# Tuning an antibody interface against a DUF4258 protein

The target is a DUF4258 domain-containing protein from Bacillaceae: MFDKKQLKDFMKERFSLTVDTRMIGEETVLLYHEELDESLISKDMLQQLPNPVLFQTYIYNKQSEWIIGVALESETNNPLFLICLKDGERVYSRNLK

The starting binder is an antibody Fv: VH: QVQLQESGPGLVKPSETLSLTCTVSGFSVSKGVWHWVRQAPGKGLEWLGVIGGSGTTHYNTPFTSRLTISVDTSKNQFSLKLSSVTAADTAVYYCARRYQQSLDHWGQGTLVTVSS VL: EIVLTQSPDFQSVTPKEKVTITCRASQSVSSLLHWYQQKPDQSPKLLIKHASTLESGIPSRFSGSGSGTDFTLTINSLEAEDAATYYCQQTLRGLVTFGQGTKLEIK

Structure prediction before any mutation:
Amino acid sequence: MFDKKQLKDFMKERFSLTVDTRMIGEETVLLYHEELDESLISKDMLQQLPNPVLFQTYIYNKQSEWIIGVALESETNNPLFLICLKDGERVYSRNLK
Amino acid sequence: QVQLQESGPGLVKPSETLSLTCTVSGFSVSKGVWHWVRQAPGKGLEWLGVIGGSGTTHYNTPFTSRLTISVDTSKNQFSLKLSSVTAADTAVYYCARRYQQSLDHWGQGTLVTVSS
Amino acid sequence: EIVLTQSPDFQSVTPKEKVTITCRASQSVSSLLHWYQQKPDQSPKLLIKHASTLESGIPSRFSGSGSGTDFTLTINSLEAEDAATYYCQQTLRGLVTFGQGTKLEIK
Repeated sequence: MFDKKQLKDFMKERFSLTVDTRMIGEETVLLYHEELDESLISKDMLQQLPNPVLFQTYIYNKQSEWIIGVALESETNNPLFLICLKDGERVYSRNLK
Repeated sequence: QVQLQESGPGLVKPSETLSLTCTVSGFSVSKGVWHWVRQAPGKGLEWLGVIGGSGTTHYNTPFTSRLTISVDTSKNQFSLKLSSVTAADTAVYYCARRYQQSLDHWGQGTLVTVSS
Repeated sequence: EIVLTQSPDFQSVTPKEKVTITCRASQSVSSLLHWYQQKPDQSPKLLIKHASTLESGIPSRFSGSGSGTDFTLTINSLEAEDAATYYCQQTLRGLVTFGQGTKLEIK
């Protein structure tokens, strides 16, 4: 399970960014592969994700727009894939399976 | 400008298969996510199912045994087949495009009556 | 299954009045709640997406609010053309459901 506290720790460790968890927006969305940006998720990674794929999305806007998406396995909520966008650009991704 | 238009027979006999086609213009069916929704006379909206342009489908639970949704990319169309119909399947049938989680474009709707 | 319950089912309203329609979800849908308007003999039309985002071309008298389980559609100054049935819709986890509808009529 990936939550706001884990996100705060991750942002500090990976990006040396201290985030205020009260300012983190959170949303779960279901996205079809047809709705995903091909420039952000490689074809090889996409084939390893279900269609449609469930994302837990975190949005943090302070000096830059941060969007962190965690793809989830629908029945278990096990994390499958993590992607981080800074101002619309992918700055990190990781297969979590 | 995206446009959707339903077509098919307006009258279907009980126990037979209801078959409708949605023709899409102004957008590639292969790149979209497409829904079927129906509305019985005087009633509310009922979601039937969804298909991605690549062919992946999800159906509303009551319809999983009777409903087939498909895509024909060469004709830029997607279709609905509902088997073993009864009078309860009489409704206006709408096709719609999903964009950013919601249904932003709808067809005009076509009435299908199930009657002997 | 996520059930959406709208309130009221029906309301007779006077032009220029403020109208409030509610939608309550049986479990949280986050902000994945959308509002549609359907005039007699017409297709539904998207009004508000993601609980509060007004669709392009929709008059500013329409607004939406809420998250989780409690959502509200507001028409600030009702126009005669707003007589219609209004539906909420949730899209969480790939299952789509609609509320039962709220019919607005002009007095």

Numbering runs sequentially along each chain rather than following an antibody scheme. Binder residues are labelled heavy or light, and all others belong to the target. Every structure here is modelled, and every effect on binding is a computed judgment of that model, with nothing measured.

The site follows a strand from Glu26 to Leu31, continues through the loop residue Tyr32, and reaches the acidic helix residues Glu34 and Glu35. Asn51, Pro52 and Leu54 complete the surface.

In the starting design, light Leu32 and light Leu92 rest on the strand. The heavy chain gathers around Tyr32 and the helix, with its CDR-H2 loop extending to Asn51 and Pro52. Each variant is compared with the baseline, meaning the best design so far.

## 1. Light Arg93Trp

Light Arg93Trp is predicted to bind worse, so the baseline stays. The arginine, in CDR-L3, only grazes Leu30, Leu54, Ser74 and Asn77. Tryptophan settles against Leu54, a reasonable hydrophobic pairing, but heavy Arg98 stops packing against Glu35. The bulky ring may gain its contact at the expense of the fit elsewhere.

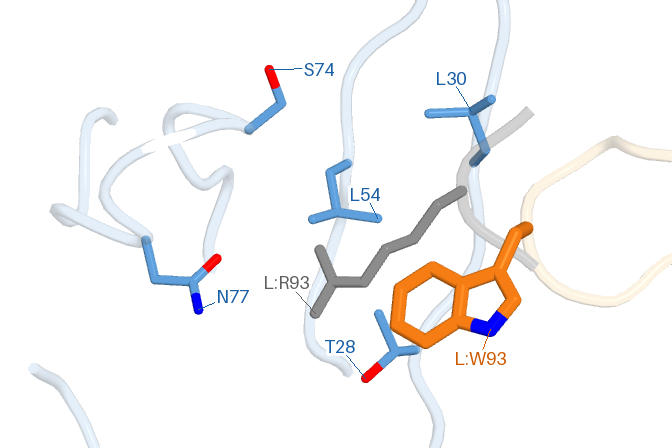
Light Arg93Trp, with the old side chain in gray, the new one in orange, and target Thr28, Leu30, Leu54, Ser74 and Asn77 in blue. These views use one predicted model apiece and draw its polar contacts as dashes; the text counts only contacts that most of the models share.

## 2. Heavy Val33Glu

Heavy Val33Glu is computed to be strongly unfavorable and is dropped. This CDR-H1 valine lies against Tyr32 and Glu35. The variant has no reliable pose, so its contacts cannot be read. A likely problem is that a negative charge replaces a nonpolar group right beside acidic Glu35.

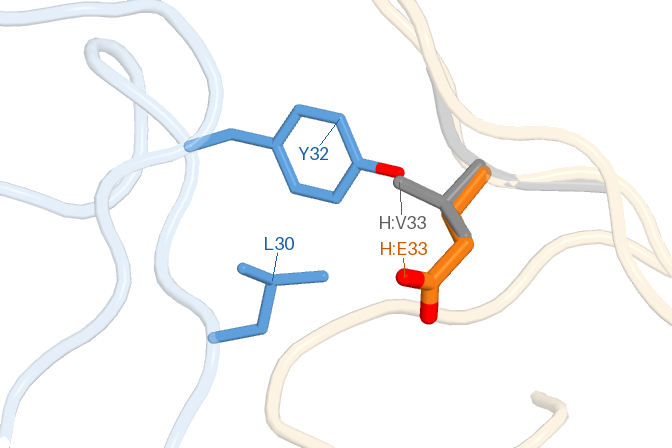
Heavy Val33Glu near target Leu30 and Tyr32, with the old binder laid onto the new pose.

## 3. Heavy Arg98Glu with light Leu32Phe/Gly94Ser

Combining heavy Arg98Glu with light Leu32Phe/Gly94Ser gives a variant predicted to bind far worse, and none of the edits is kept. In the baseline, heavy Arg98 in CDR-H3 forms a salt bridge with Glu35, hydrogen bonds to the Leu30 backbone, and packs against Tyr32 and Glu35. Light Leu32 touches Val29, while light Gly94 just brushes Leu30.

The edited antibody cannot be placed with confidence. Reversing the charge opposite Glu35 is a natural suspect, but this variant cannot separate the three edits.

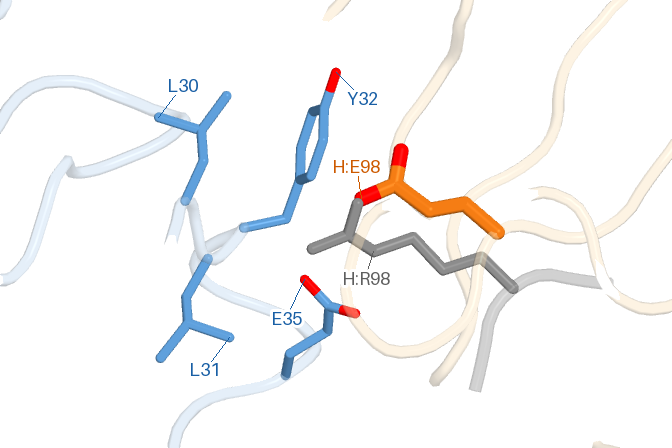
Heavy Arg98Glu with target Leu30, Leu31, Tyr32 and Glu35.

## 4. Heavy Gly52Ala

Heavy Gly52Ala is predicted to bind better and becomes the baseline. The glycine, in CDR-H2, makes only glancing contact with Glu34, whereas alanine reaches Tyr32. Its methyl group probably fills a small space beside the ring, and it may also steady the loop.

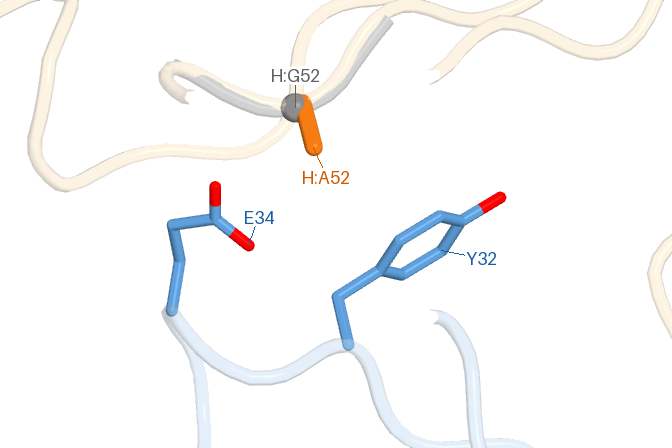
Heavy Gly52Ala beside target Tyr32 and Glu34.

## 5. Light Leu32Gln

Light Leu32Gln is computed to be favorable and is carried forward. Glutamine preserves this CDR-L1 position's packing against Val29 and adds a hydrogen bond to Glu27, which leucine's side chain cannot make.

Elsewhere, light Ser30 gains a hydrogen bond to Glu27 and heavy His58 gains one to the Asn51 backbone. Heavy Gln101 trades its bond to the Leu30 backbone for contact with Val29, while heavy Ala52 eases off Tyr32 and heavy Gly53 loses its backbone bond to Glu34. Amid these shifts, a better polar match to Glu27 is a plausible source of the gain.

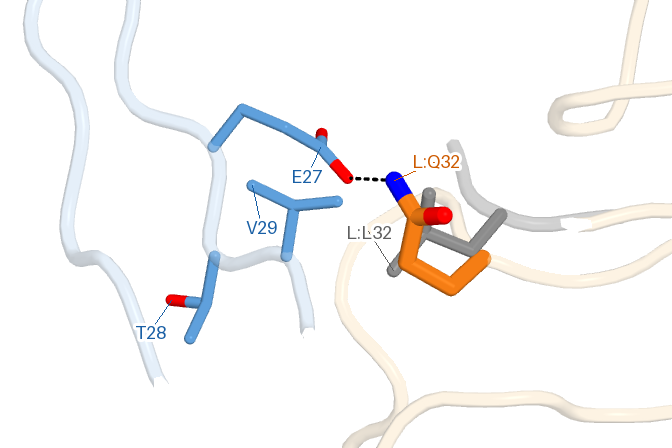
Light Leu32Gln with target Glu27, Thr28 and Val29.

## 6. Light Arg93Thr

Light Arg93Thr leaves predicted binding about the same, and the baseline holds. Neither side chain keeps a steady contact with the target, which may explain the indifference. Heavy Gly53 recovers its backbone bond to Glu34 without evident benefit.

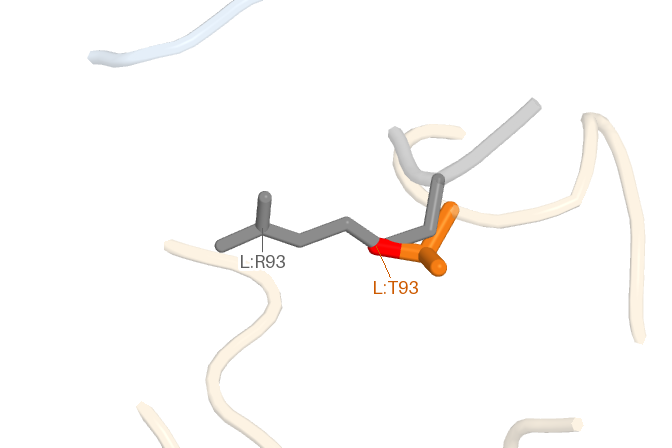
Light Arg93Thr, with no target residue close enough to draw.

## 7. Heavy Ser54Met

Heavy Ser54Met is computed to be neutral and is not adopted. This CDR-H2 serine hydrogen bonds to Glu34 through both backbone and side chain. Methionine keeps the backbone bond and replaces the other with packing, while heavy Gly53 bonds to Glu34 and heavy Thr56 to Asn51. The gains and the loss appear to cancel.

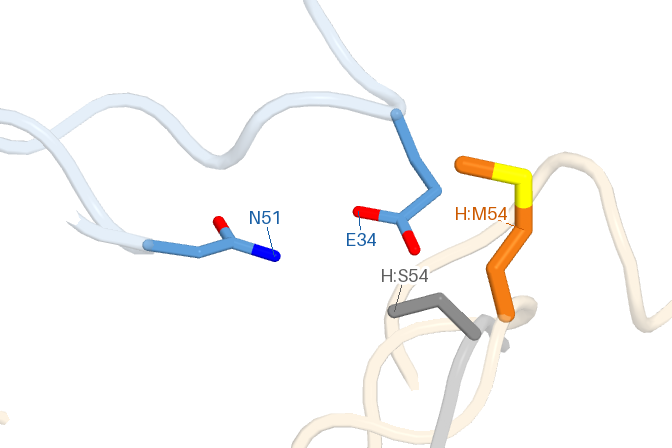
Heavy Ser54Met near target Glu34 and Asn51.

## 8. Light Ser30Trp

With light Ser30Trp, predicted binding is essentially unchanged, so the baseline keeps serine. That CDR-L1 serine hydrogen bonds to Glu27 and the Thr28 backbone, and it also packs against Thr28. Tryptophan spreads across Glu26, Glu27 and Thr28 and hydrogen bonds to Thr28.

Heavy Ala52, heavy Gly53 and heavy Thr56 regain contacts, but heavy His58 loses its bond to Asn51 and light Leu92 leaves Val29. Covering more of the strand brings no clear advantage here.

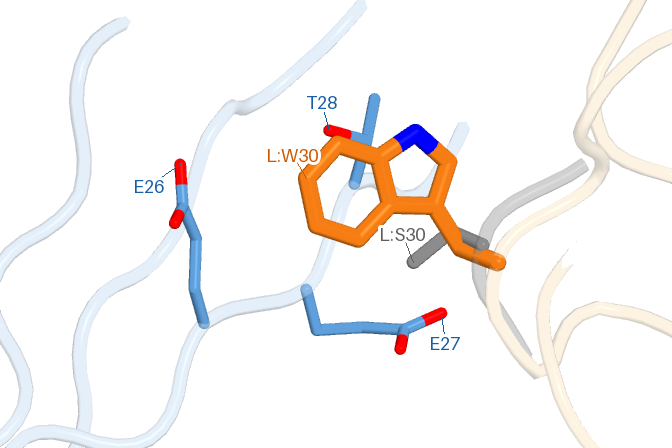
Light Ser30Trp with target Glu26, Glu27 and Thr28.

## 9. Light Gly94Pro

Light Gly94Pro is predicted to bind about as well as the baseline, which stays in place. Glycine has no stable target contact, while proline sets its nonpolar ring against Leu30 and Pro52. Heavy Ala52 returns to Tyr32 and heavy Thr56 bonds to Asn51. Losing the contacts of heavy His58 with Asn51 and light Leu92 with Val29 may offset these additions.

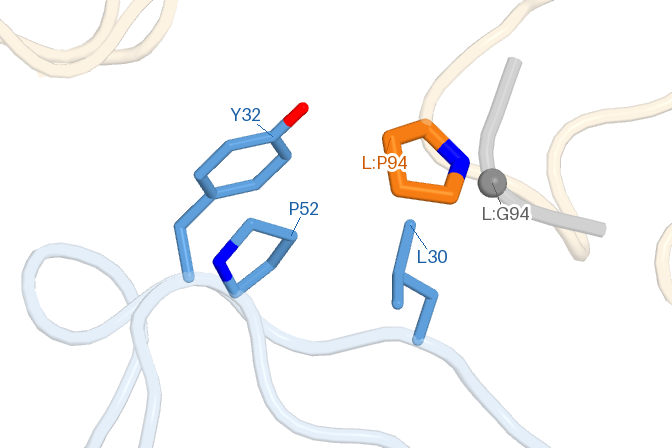
Light Gly94Pro among target Leu30, Tyr32 and Pro52.

## 10. Heavy Gly53His

Heavy Gly53His is computed to be unfavorable and is set aside. Glycine hardly meets Glu34 in this baseline, whereas histidine packs against it and hydrogen bonds through both backbone and side chain. Those local contacts do not explain the result. Heavy Val33 does lose contact with Glu35, and the CDR-H2 turn may favor glycine's backbone freedom.

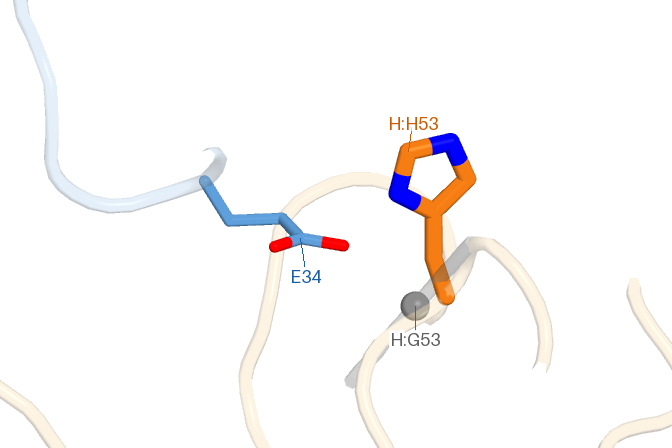
Heavy Gly53His beside target Glu34.

## 11. Heavy Arg98Ser

Heavy Arg98Ser is predicted to bind far worse, so arginine stays. Serine scarcely reaches Glu35, giving up the salt bridge, the bond to the Leu30 backbone, and the packing against Tyr32 and Glu35.

New contacts nearby, including heavy Gln100 with Glu35 and heavy Gln101 with Leu30, do not compensate. Heavy Gln101 and light Leu92 also slip off Val29. This single edit suggests that arginine's combination of reach and positive charge anchors the interface.

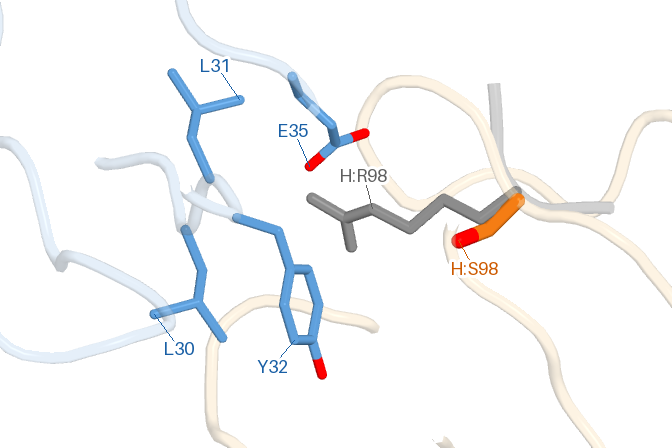
Heavy Arg98Ser with target Leu30, Leu31, Tyr32 and Glu35.

## 12. Heavy Ala52Leu

The computed effect of heavy Ala52Leu is unfavorable, and alanine is retained. Alanine only skims Tyr32, Glu34 and Asn51 in this baseline, while leucine packs against the first two. However, heavy Val50 loses Tyr32, and heavy His58 loses both Asn51 and Pro52. There seems to be room for a methyl group, but a larger branch probably displaces its neighbors.

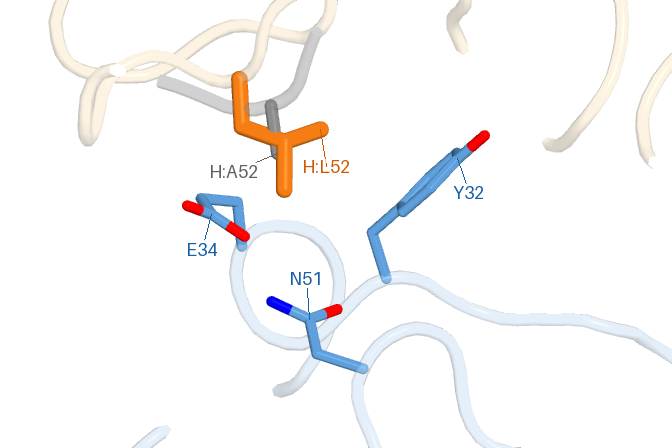
Heavy Ala52Leu near target Tyr32, Glu34 and Asn51.

## 13. Light Ser30Trp/Arg93Thr/Gly94Pro

Light Ser30Trp/Arg93Thr/Gly94Pro is predicted to bind better, and all three edits enter the baseline. Tryptophan replaces serine's smaller footprint with packing from Glu26 to Thr28 and a hydrogen bond to Thr28. At the two CDR-L3 positions, which lacked steady contacts, threonine brushes Leu30 and proline rests on Leu30 and Pro52.

Light Gln32 adds a bond to the Thr28 backbone, heavy Ala52 regains Tyr32, and heavy Gly53 bonds to Glu34. Heavy His58 lets go of Asn51, and light Leu92 of Val29. Each edit was neutral alone on the same baseline, so the credit belongs to the combination. Small benefits may add up, or the two loops may seat better together.

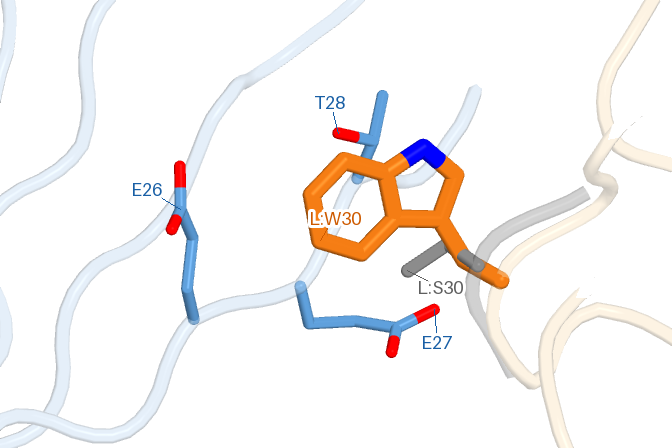
Light Ser30Trp in the combined variant, with target Glu26, Glu27 and Thr28.

## 14. Heavy Ser30Tyr

Heavy Ser30Tyr makes no clear difference to predicted binding and is not kept. Serine and tyrosine both make only marginal contact with Glu34. This CDR-H1 position seems too peripheral for the added ring to matter.

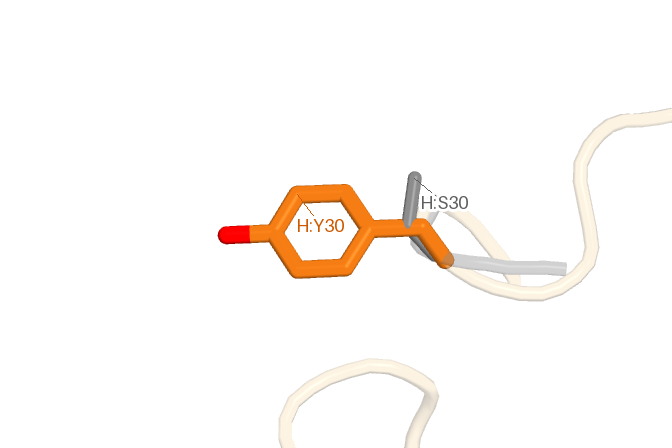
Heavy Ser30Tyr, with no target residue near enough to be shown.

## 15. Heavy Val50Tyr

Heavy Val50Tyr is computed to be strongly unfavorable, so valine remains. Both residues pack against Tyr32 from CDR-H2, and tyrosine adds a hydrogen bond to it. Yet heavy Val33 loses Glu35, heavy His58 loses Pro52, and light Gln32 loses its bond to the Thr28 backbone. The large ring probably crowds the center of the interface, disturbing both chains.

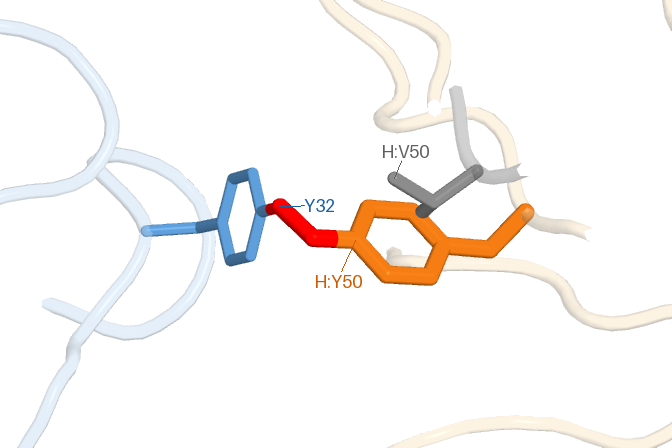
Heavy Val50Tyr beside target Tyr32.

## The resulting design

The best design overall is variant 13, which carries heavy Gly52Ala and light Ser30Trp/Leu32Gln/Arg93Thr/Gly94Pro. It is predicted to bind far better than the start, and its interface is modelled with confidence.

Its sequence is: VH: QVQLQESGPGLVKPSETLSLTCTVSGFSVSKGVWHWVRQAPGKGLEWLGVIAGSGTTHYNTPFTSRLTISVDTSKNQFSLKLSSVTAADTAVYYCARRYQQSLDHWGQGTLVTVSS VL: EIVLTQSPDFQSVTPKEKVTITCRASQSVWSQLHWYQQKPDQSPKLLIKHASTLESGIPSRFSGSGSGTDFTLTINSLEAEDAATYYCQQTLTPLVTFGQGTKLEIK

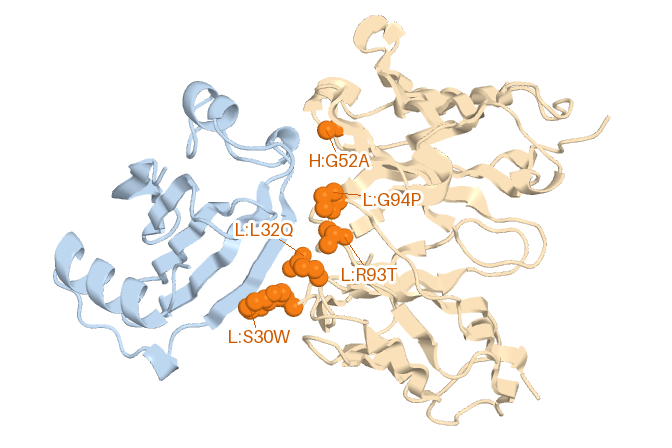
The whole final complex, with the target in pale blue, the binder in pale orange, and side chains that differ from the start as orange spheres.

## What this target wants from a binder

The predictions favor a long, positive side chain at heavy position 98, where arginine engages Leu30, Tyr32 and Glu35 at once. Around Tyr32 they favor compact nonpolar residues: heavy Val33, heavy Val50 and heavy Ala52. Glu34 is held by hydrogen bonds from heavy Gly53 and heavy Ser54, though methionine is tolerated in place of the serine.

Along the strand, light Gln32 supplies both packing against Val29 and a polar partner for Glu27, which light Ser31 also bonds in the final model. Light Trp30 and light Pro94 extend the packing, with a predicted benefit seen only when they come together with light Thr93.

The predictions argue against an acid at heavy position 33, removing the arginine at heavy 98, bulky residues at heavy 50, 52 or 53, and tryptophan at light 93. Each of those bulky edits gains a contact locally while costing at least one elsewhere, so a larger side chain is best judged across the whole interface.